# Minibinder variants against a lipocalin-like domain-containing protein from Pseudomonadota

Target sequence: MDLQTIFKRSVLVTAISACTLSAAARADAAAIDPAFVGTWTLVAADVQHPDGSRGRDYGAAPRGLMMIDAQGHYSVQIYKAERPKFVSGDKARGTPEEYKAAVMGSSTHTGTISVDQAKGALTFHIQNASFPNWEGEQQTRSFELKGGELSYRVVPRPNGDVPISIWRRLN

Starting binder sequence: GGFHLSKELIDELYAGVKRAARITTNPQERRENLQLARILREARALGEDTEIDEADIKSPRLRKGMKAAFQPPY

Modelled complex:
């Protein structure tokens, strides 16, 4: 009996034991529903007002992309459609108004996402973001997933406004 | 802890919280919103950036909403 035959038998026994333990342990690690996995294009980044009207925080035609992989890594990029270029053409030489518009006209963050289907909630575990104050935050949203559209809502602001993001699956 | 608010944000929240109190049909929400409006009115009277003690906001709903008062990630 050679060394490779001994290794093959040991690997088989270990693999069987690992399969049963891995299935139990991986239930939470693979909890991201495949329905969320993929590439999403932005439909809206709006505010719902208490009187039923809508504000458009990112304008009428914002641009955005969200990617979620099977392990729950995600990237979100949202940009206001109308973002003025710096007159100087130099990123280091903007006016205060130009810097403010560039910052206020974007919402980008990456990290991991988890989904609680029973509560209808998703959570962004933000690792990096365009606005540094978001980094390290857990941002929970109630969601609705219908007909290839994913929408989610921030908790209401004290004035009753509700920020909402709407995404459509891109293929 | 507390909420460090700019003068501009205090003005915006004060107006919005009062408006929400007028619109709501829930008496408990109206009372809670009016209490927060009084806190914001006092902070607004300082005329400068100010810290509001989280403990002074008794409503869990409004404390959560105050945390969302900064621009959230979309």

All complexes described here were modeled, and every binding outcome is a prediction drawn from those models, not a measurement.

## Helix 3 and the C-terminal tail

The binder with M66W was predicted to underperform the starting design, which served as the initial baseline. M66, in binder helix 3, had rested against P158 in a target loop. With tryptophan there, the complex could not be modeled with confidence, so its contacts were unknown. The rigid indole may have been too bulky for a space that a flexible methionine could fit. M66 was retained.

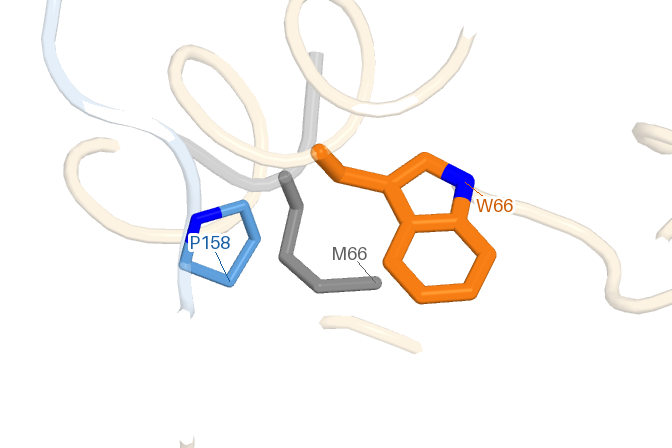
M66W is shown beside target P158, with the old side chain in gray, the new one in orange and target residues in blue. In every panel, a dashed line is a polar contact in that particular model; the text goes by what most predictions agree on, which may be fewer bonds.

The binder with P72M was expected to bind the target about as avidly as the baseline. In the binder's C-terminal tail, P72 had touched target V154 and P163, whereas methionine reached Q139, V154 and V155. The backbone of binder Q71 gained a hydrogen bond to target Q139, while that of binder Y74 lost its bonds to target S107 and Y152. These gains and losses may have offset each other, and the edit was not adopted.

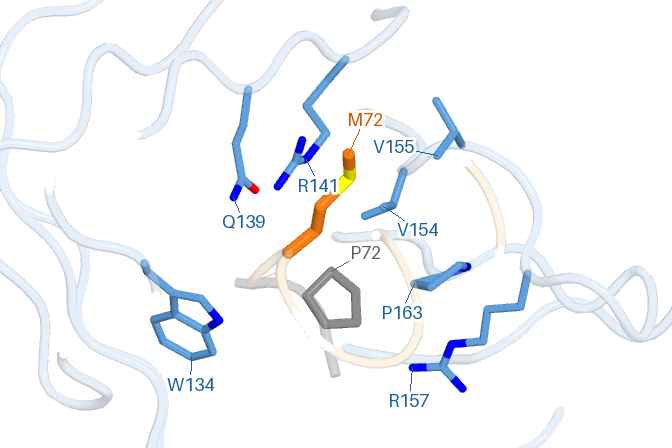
P72M is shown with nearby target residues, including Q139, V154, V155 and P163.

For Y74F, the model indicated greatly improved binding to the target. The binder's terminal tyrosine had lain against target A45, D57, Y58, P163 and I164, donating or accepting hydrogen bonds with D57 and the backbone of D46. Phenylalanine gave up those bonds and the D57 contact, kept the remaining packing, and added contacts with D46 and I78. Its backbone bonded to target R141, Y152 and S165, in place of S107 and Y152.

The effects spread along the binder. Q71 formed hydrogen bonds to target E137 and the backbone of Q138, and I23 met target P50, while P72 left target V154 and P73 left target H109 and Q139. Removing the hydroxyl plausibly let the ring settle into a largely nonpolar pocket and reseat the tail. Y74F became the baseline.

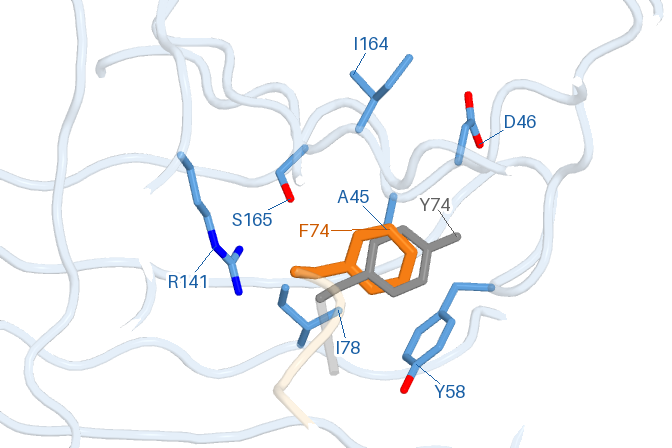
Y74F is shown among target A45, D46, Y58, I78, R141, I164 and S165.

## Helices 1 and 2 and the tail proline at 73

Variant D11E behaved in the model as a binder equivalent to the baseline. Neither aspartate nor glutamate at this helix 1 position made lasting contact with the target. The edit preserved the charge and added only a methylene group away from the interface, which was consistent with a neutral result. It was not carried forward.

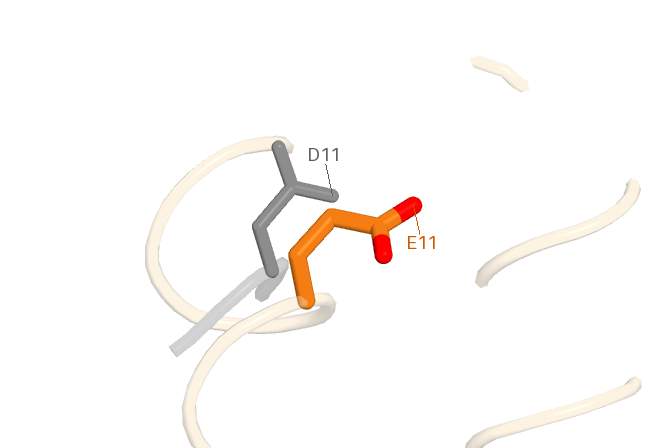
D11E is shown with no target residue close enough to be drawn.

The variant combining V17R, A20V and L46K was predicted to bind far less strongly. In binder helix 1, V17 had contacted target P158 and A20 had contacted target N159, while L46 in helix 2 had no persistent partner on the target. No reliable complex emerged. A long, charged arginine seemed poorly suited to the proline ring, but the loss could not be assigned to any single edit, and all were discarded.

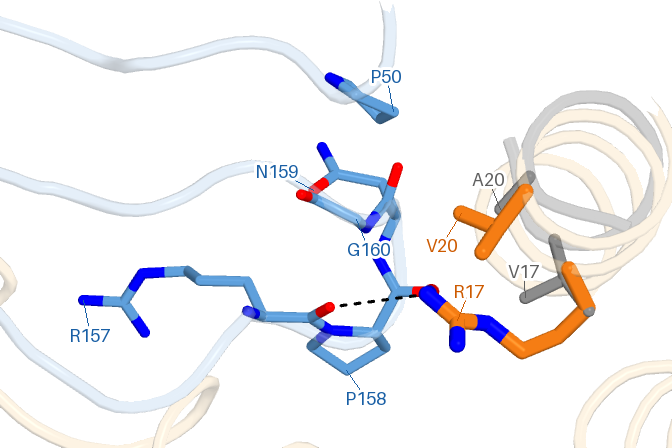
V17R and A20V are shown near target P50 and the loop from R157 to G160.

The binder bearing L46S was computed to engage the target about as tightly as the baseline did. Serine, like leucine, stayed out of sustained contact with the target, suggesting that the interface did not need a hydrophobic side chain here. The baseline was unchanged.

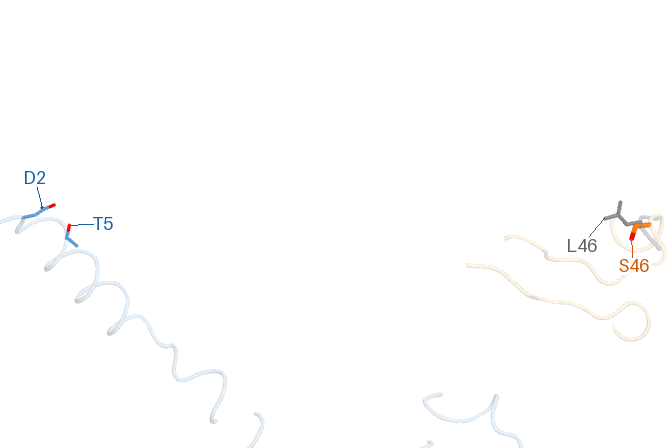
L46S is shown with target D2 and T5.

The binder with P73K was predicted to fall far short of the baseline. P73 had nestled against target W134 and P163, and the lysine variant yielded no trustworthy placement. Proline restricts the backbone and offers a compact nonpolar ring to aromatic partners. Lysine probably loosened the tail next to F74 while bringing a charge to a hydrophobic patch. P73 was kept.

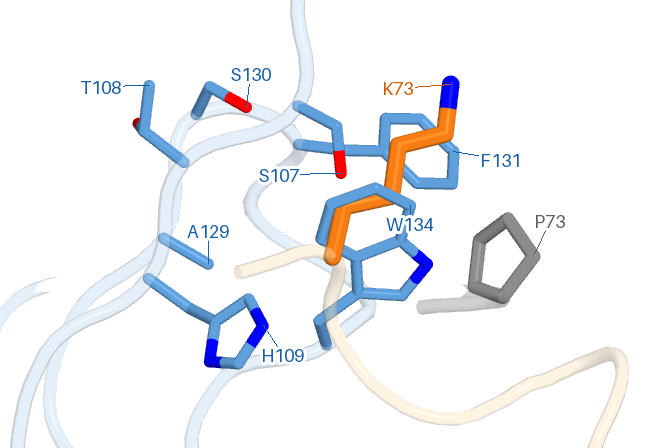
P73K, laid onto the earlier design's pose, is shown near target S107, H109, F131 and W134.

The binder with L36I was expected to bind less avidly than the baseline. L36, in helix 2, had only grazed target P158. Isoleucine made no consistent target contact, and binder I23 also lost touch with target P50. Branching at the β-carbon may have disturbed the packing between the binder's helices and shifted helix 1, although the contacts did not establish this. The edit was dropped.

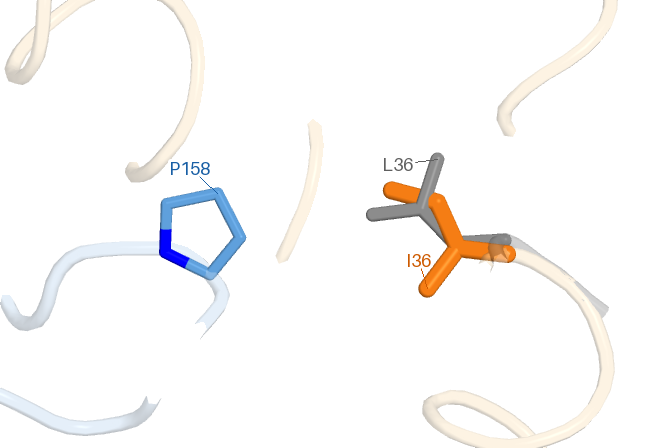
L36I is shown near target P158.

For V17Q, the model indicated severely impaired binding. Glutamine kept valine's contact with target P158 and added a hydrogen bond to its backbone, while binder K64 gained a contact with target V155. The contacts alone therefore did not explain the result. One possibility was that the new bond could not repay the cost of burying a polar amide where a compact hydrophobic group had been. V17 was retained.

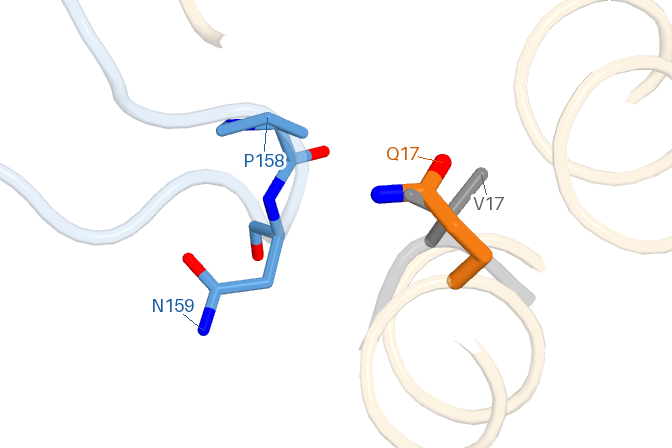
V17Q is shown beside target P158 and N159.

## The target loop around P158

The variant carrying H4R, G65A and A69L behaved in the model as an improved binder. Position 4, in a binder strand, had no regular target contact before or after. In helix 3, G65 had skimmed target residues V155 to P158 and A69 had brushed R157. Both A65 and L69 made firmer contact with target R157 and P158, although binder L62 lost its contact with P158.

The added nonpolar surface probably fitted the proline ring and the aliphatic part of the arginine, and alanine also favors a helix more than glycine does. No edit was tested alone, so none could be credited individually. All three entered the baseline.

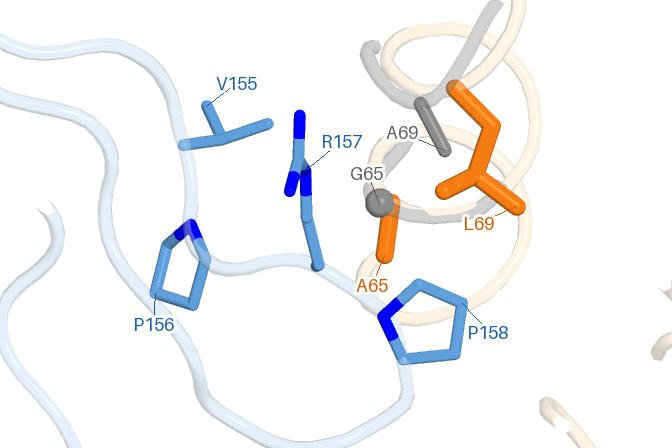
G65A and A69L are shown against target V155, P156, R157 and P158.

The variant combining V17I, R61N and F74Y was predicted to bind much less strongly. In the baseline, V17 touched target P158, R61 in helix 3 made no stable target contact, and F74 filled the pocket bounded by target A45, Y58 and I78. The variant could not be placed reliably on the target. Restoring tyrosine reversed an earlier large gain and was a likely contributor, but the effects of V17I and R61N could not be separated from it. None of the edits was kept.

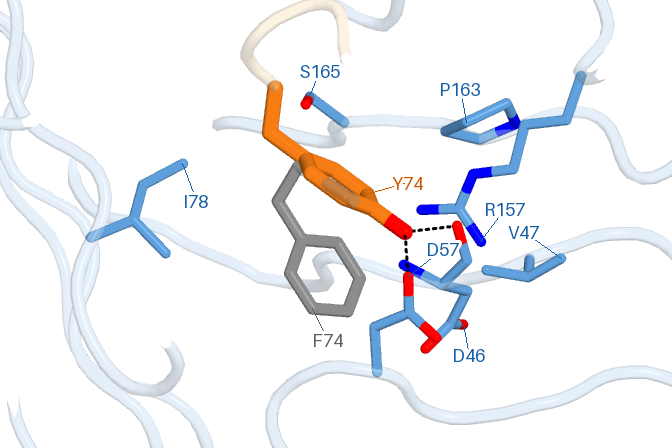
F74Y is shown with surrounding target residues, including D46, D57, I78, P163 and S165.

The binder bearing A68F was computed to engage the target less tightly than the baseline did. A68, in helix 3, had made only glancing contact with target V155, whereas phenylalanine pressed against both V155 and Q139. The added contact did not account for the decline, though the large ring may have crowded the region where helix 3 led into the tail. A68 was retained.

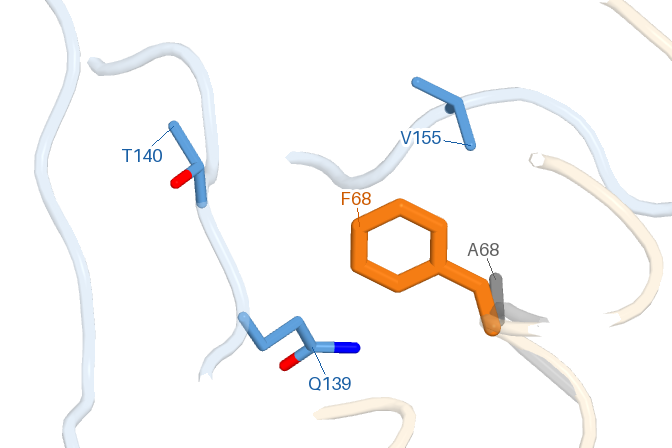
A68F is shown near target Q139, T140 and V155.

The binder with M66R was predicted to underperform the baseline by a wide margin. Methionine had still lain against target P158, and the arginine variant gave no dependable model of the complex. Together with M66W, this suggested that the position needed a nonpolar side chain of moderate bulk. The edit was rejected.

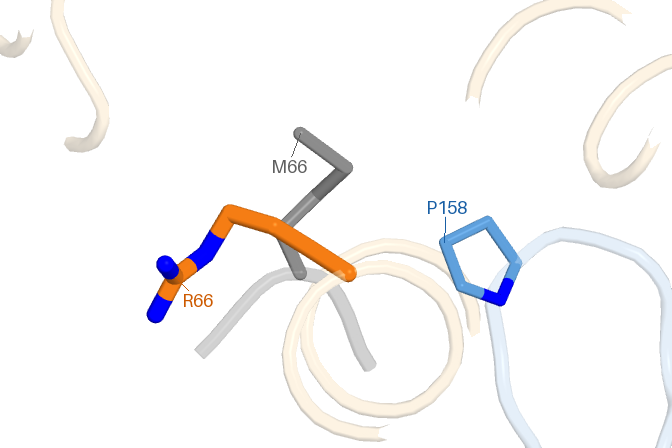
M66R, laid onto the earlier design's pose, is shown beside target P158.

The binder with V17F was expected to bind far less avidly than the baseline. Phenylalanine still touched target P158, and binder K64 picked up target V155, but binder A20 lost target N159 and binder A65 lost target R157. The ring may have wedged the helices away from the loop. Since both glutamine and phenylalanine fared badly, limited space was a plausible common cause. V17 remained.

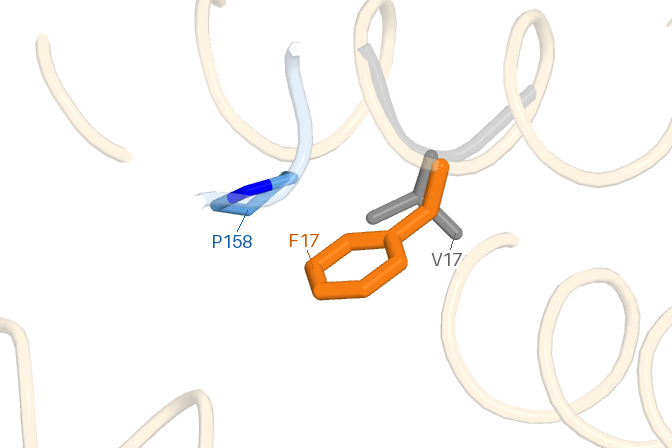
V17F is shown at target P158, with the old binder laid onto the new pose.

For A20L, the model indicated improved binding. Alanine in helix 1 had reached only target N159, and leucine kept that contact while extending to P50 and G160. The longer hydrophobic side chain appeared to fill open space between two target loops without displacing other contacts. A20L was added to the baseline.

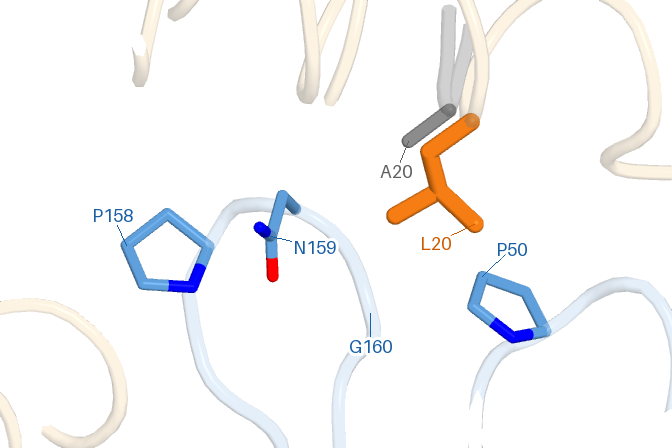
A20L is shown with target P50, P158, N159 and G160.

## The pocket around binder residue 74

Variant F74I behaved in the model as a badly compromised binder. Isoleucine kept contact with target Y58 and I78 but lost A45, D46, P163 and I164, and its backbone bonded to target S107 in place of R141. Binder Q71 lost its packing with target E137 and its bond to Q138, forming a backbone bond to W134 instead. In helix 3, L69 left target R157 while K64 and A68 met target V155. The smaller, branched side chain apparently underfilled the pocket and let the tail shift. F74 was kept.

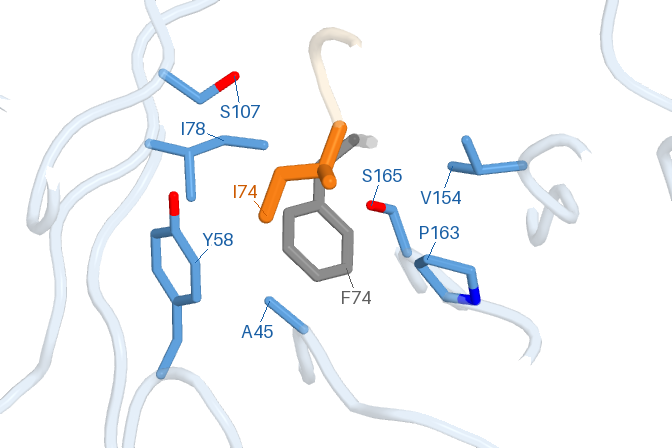
F74I is shown among target residues including A45, Y58, I78, P163 and S165.

The F74V variant was also predicted to bind far less strongly. Valine likewise packed only with target Y58 and I78, and its backbone kept the bonds to Y152 and S165 but lost the bond to R141. Binder K64, A68, L69 and Q71 rearranged as they had with isoleucine. This repeated pattern suggested that hydrophobicity alone was insufficient and that the pocket needed the reach and flat shape of a phenyl ring. The edit was not adopted.

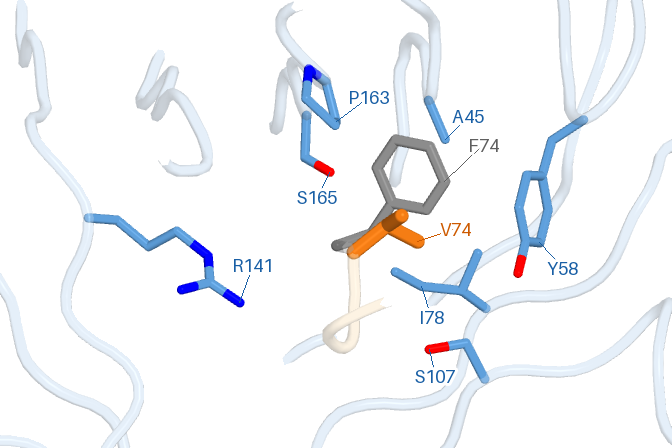
F74V is shown among target residues including A45, Y58, I78, R141 and S165.

## The overall best design

The best design carried H4R, A20L, G65A, A69L and Y74F. Its interface was modeled with confidence, and it was predicted to bind far better than the starting design.

Final binder sequence: GGFRLSKELIDELYAGVKRLARITTNPQERRENLQLARILREARALGEDTEIDEADIKSPRLRKAMKALFQPPF

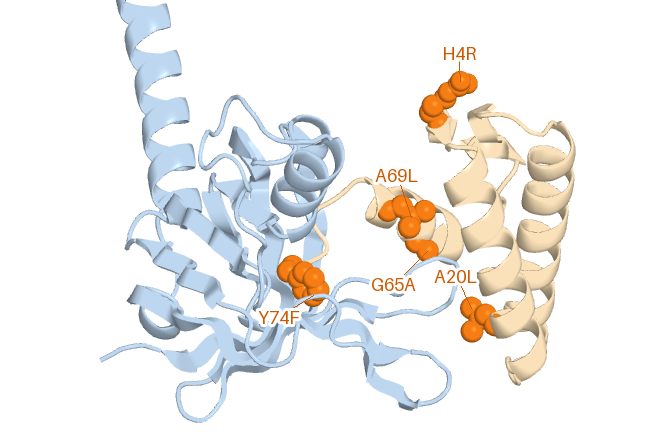
The whole final complex is shown with the target in pale blue, the binder in pale orange and the side chains that differ from the start as orange spheres.

## What the target wants from a binder

The predictions favored a tail ending in phenylalanine at binder position 74, its ring enclosed by target A45, D46, Y58, I78, P163 and I164 and its backbone bonded to R141, Y152 and S165. Tyrosine, isoleucine and valine were all much less favorable. Proline was preferred to lysine at binder position 73, against target W134 and P163. Binder P72 ended up against target H109, I126 and W134, and had tolerated methionine in the starting design. Binder Q71 supplied a polar link to the backbone of target Q138.

The predictions also favored closely fitted nonpolar side chains around target P158, provided by binder L13, V17, A65, M66 and L69. Leucine at binder position 20 extended this surface to target P50, N159 and G160, with binder I23 also against P50. Binder positions 11 and 46 tolerated the substitutions made there alone. The changes to avoid were glutamine or phenylalanine at binder position 17, tryptophan or arginine at 66, phenylalanine at 68 and isoleucine at 36. Extra contacts or hydrogen bonds did not by themselves improve predicted binding, which appeared to depend on side chains matching the space available.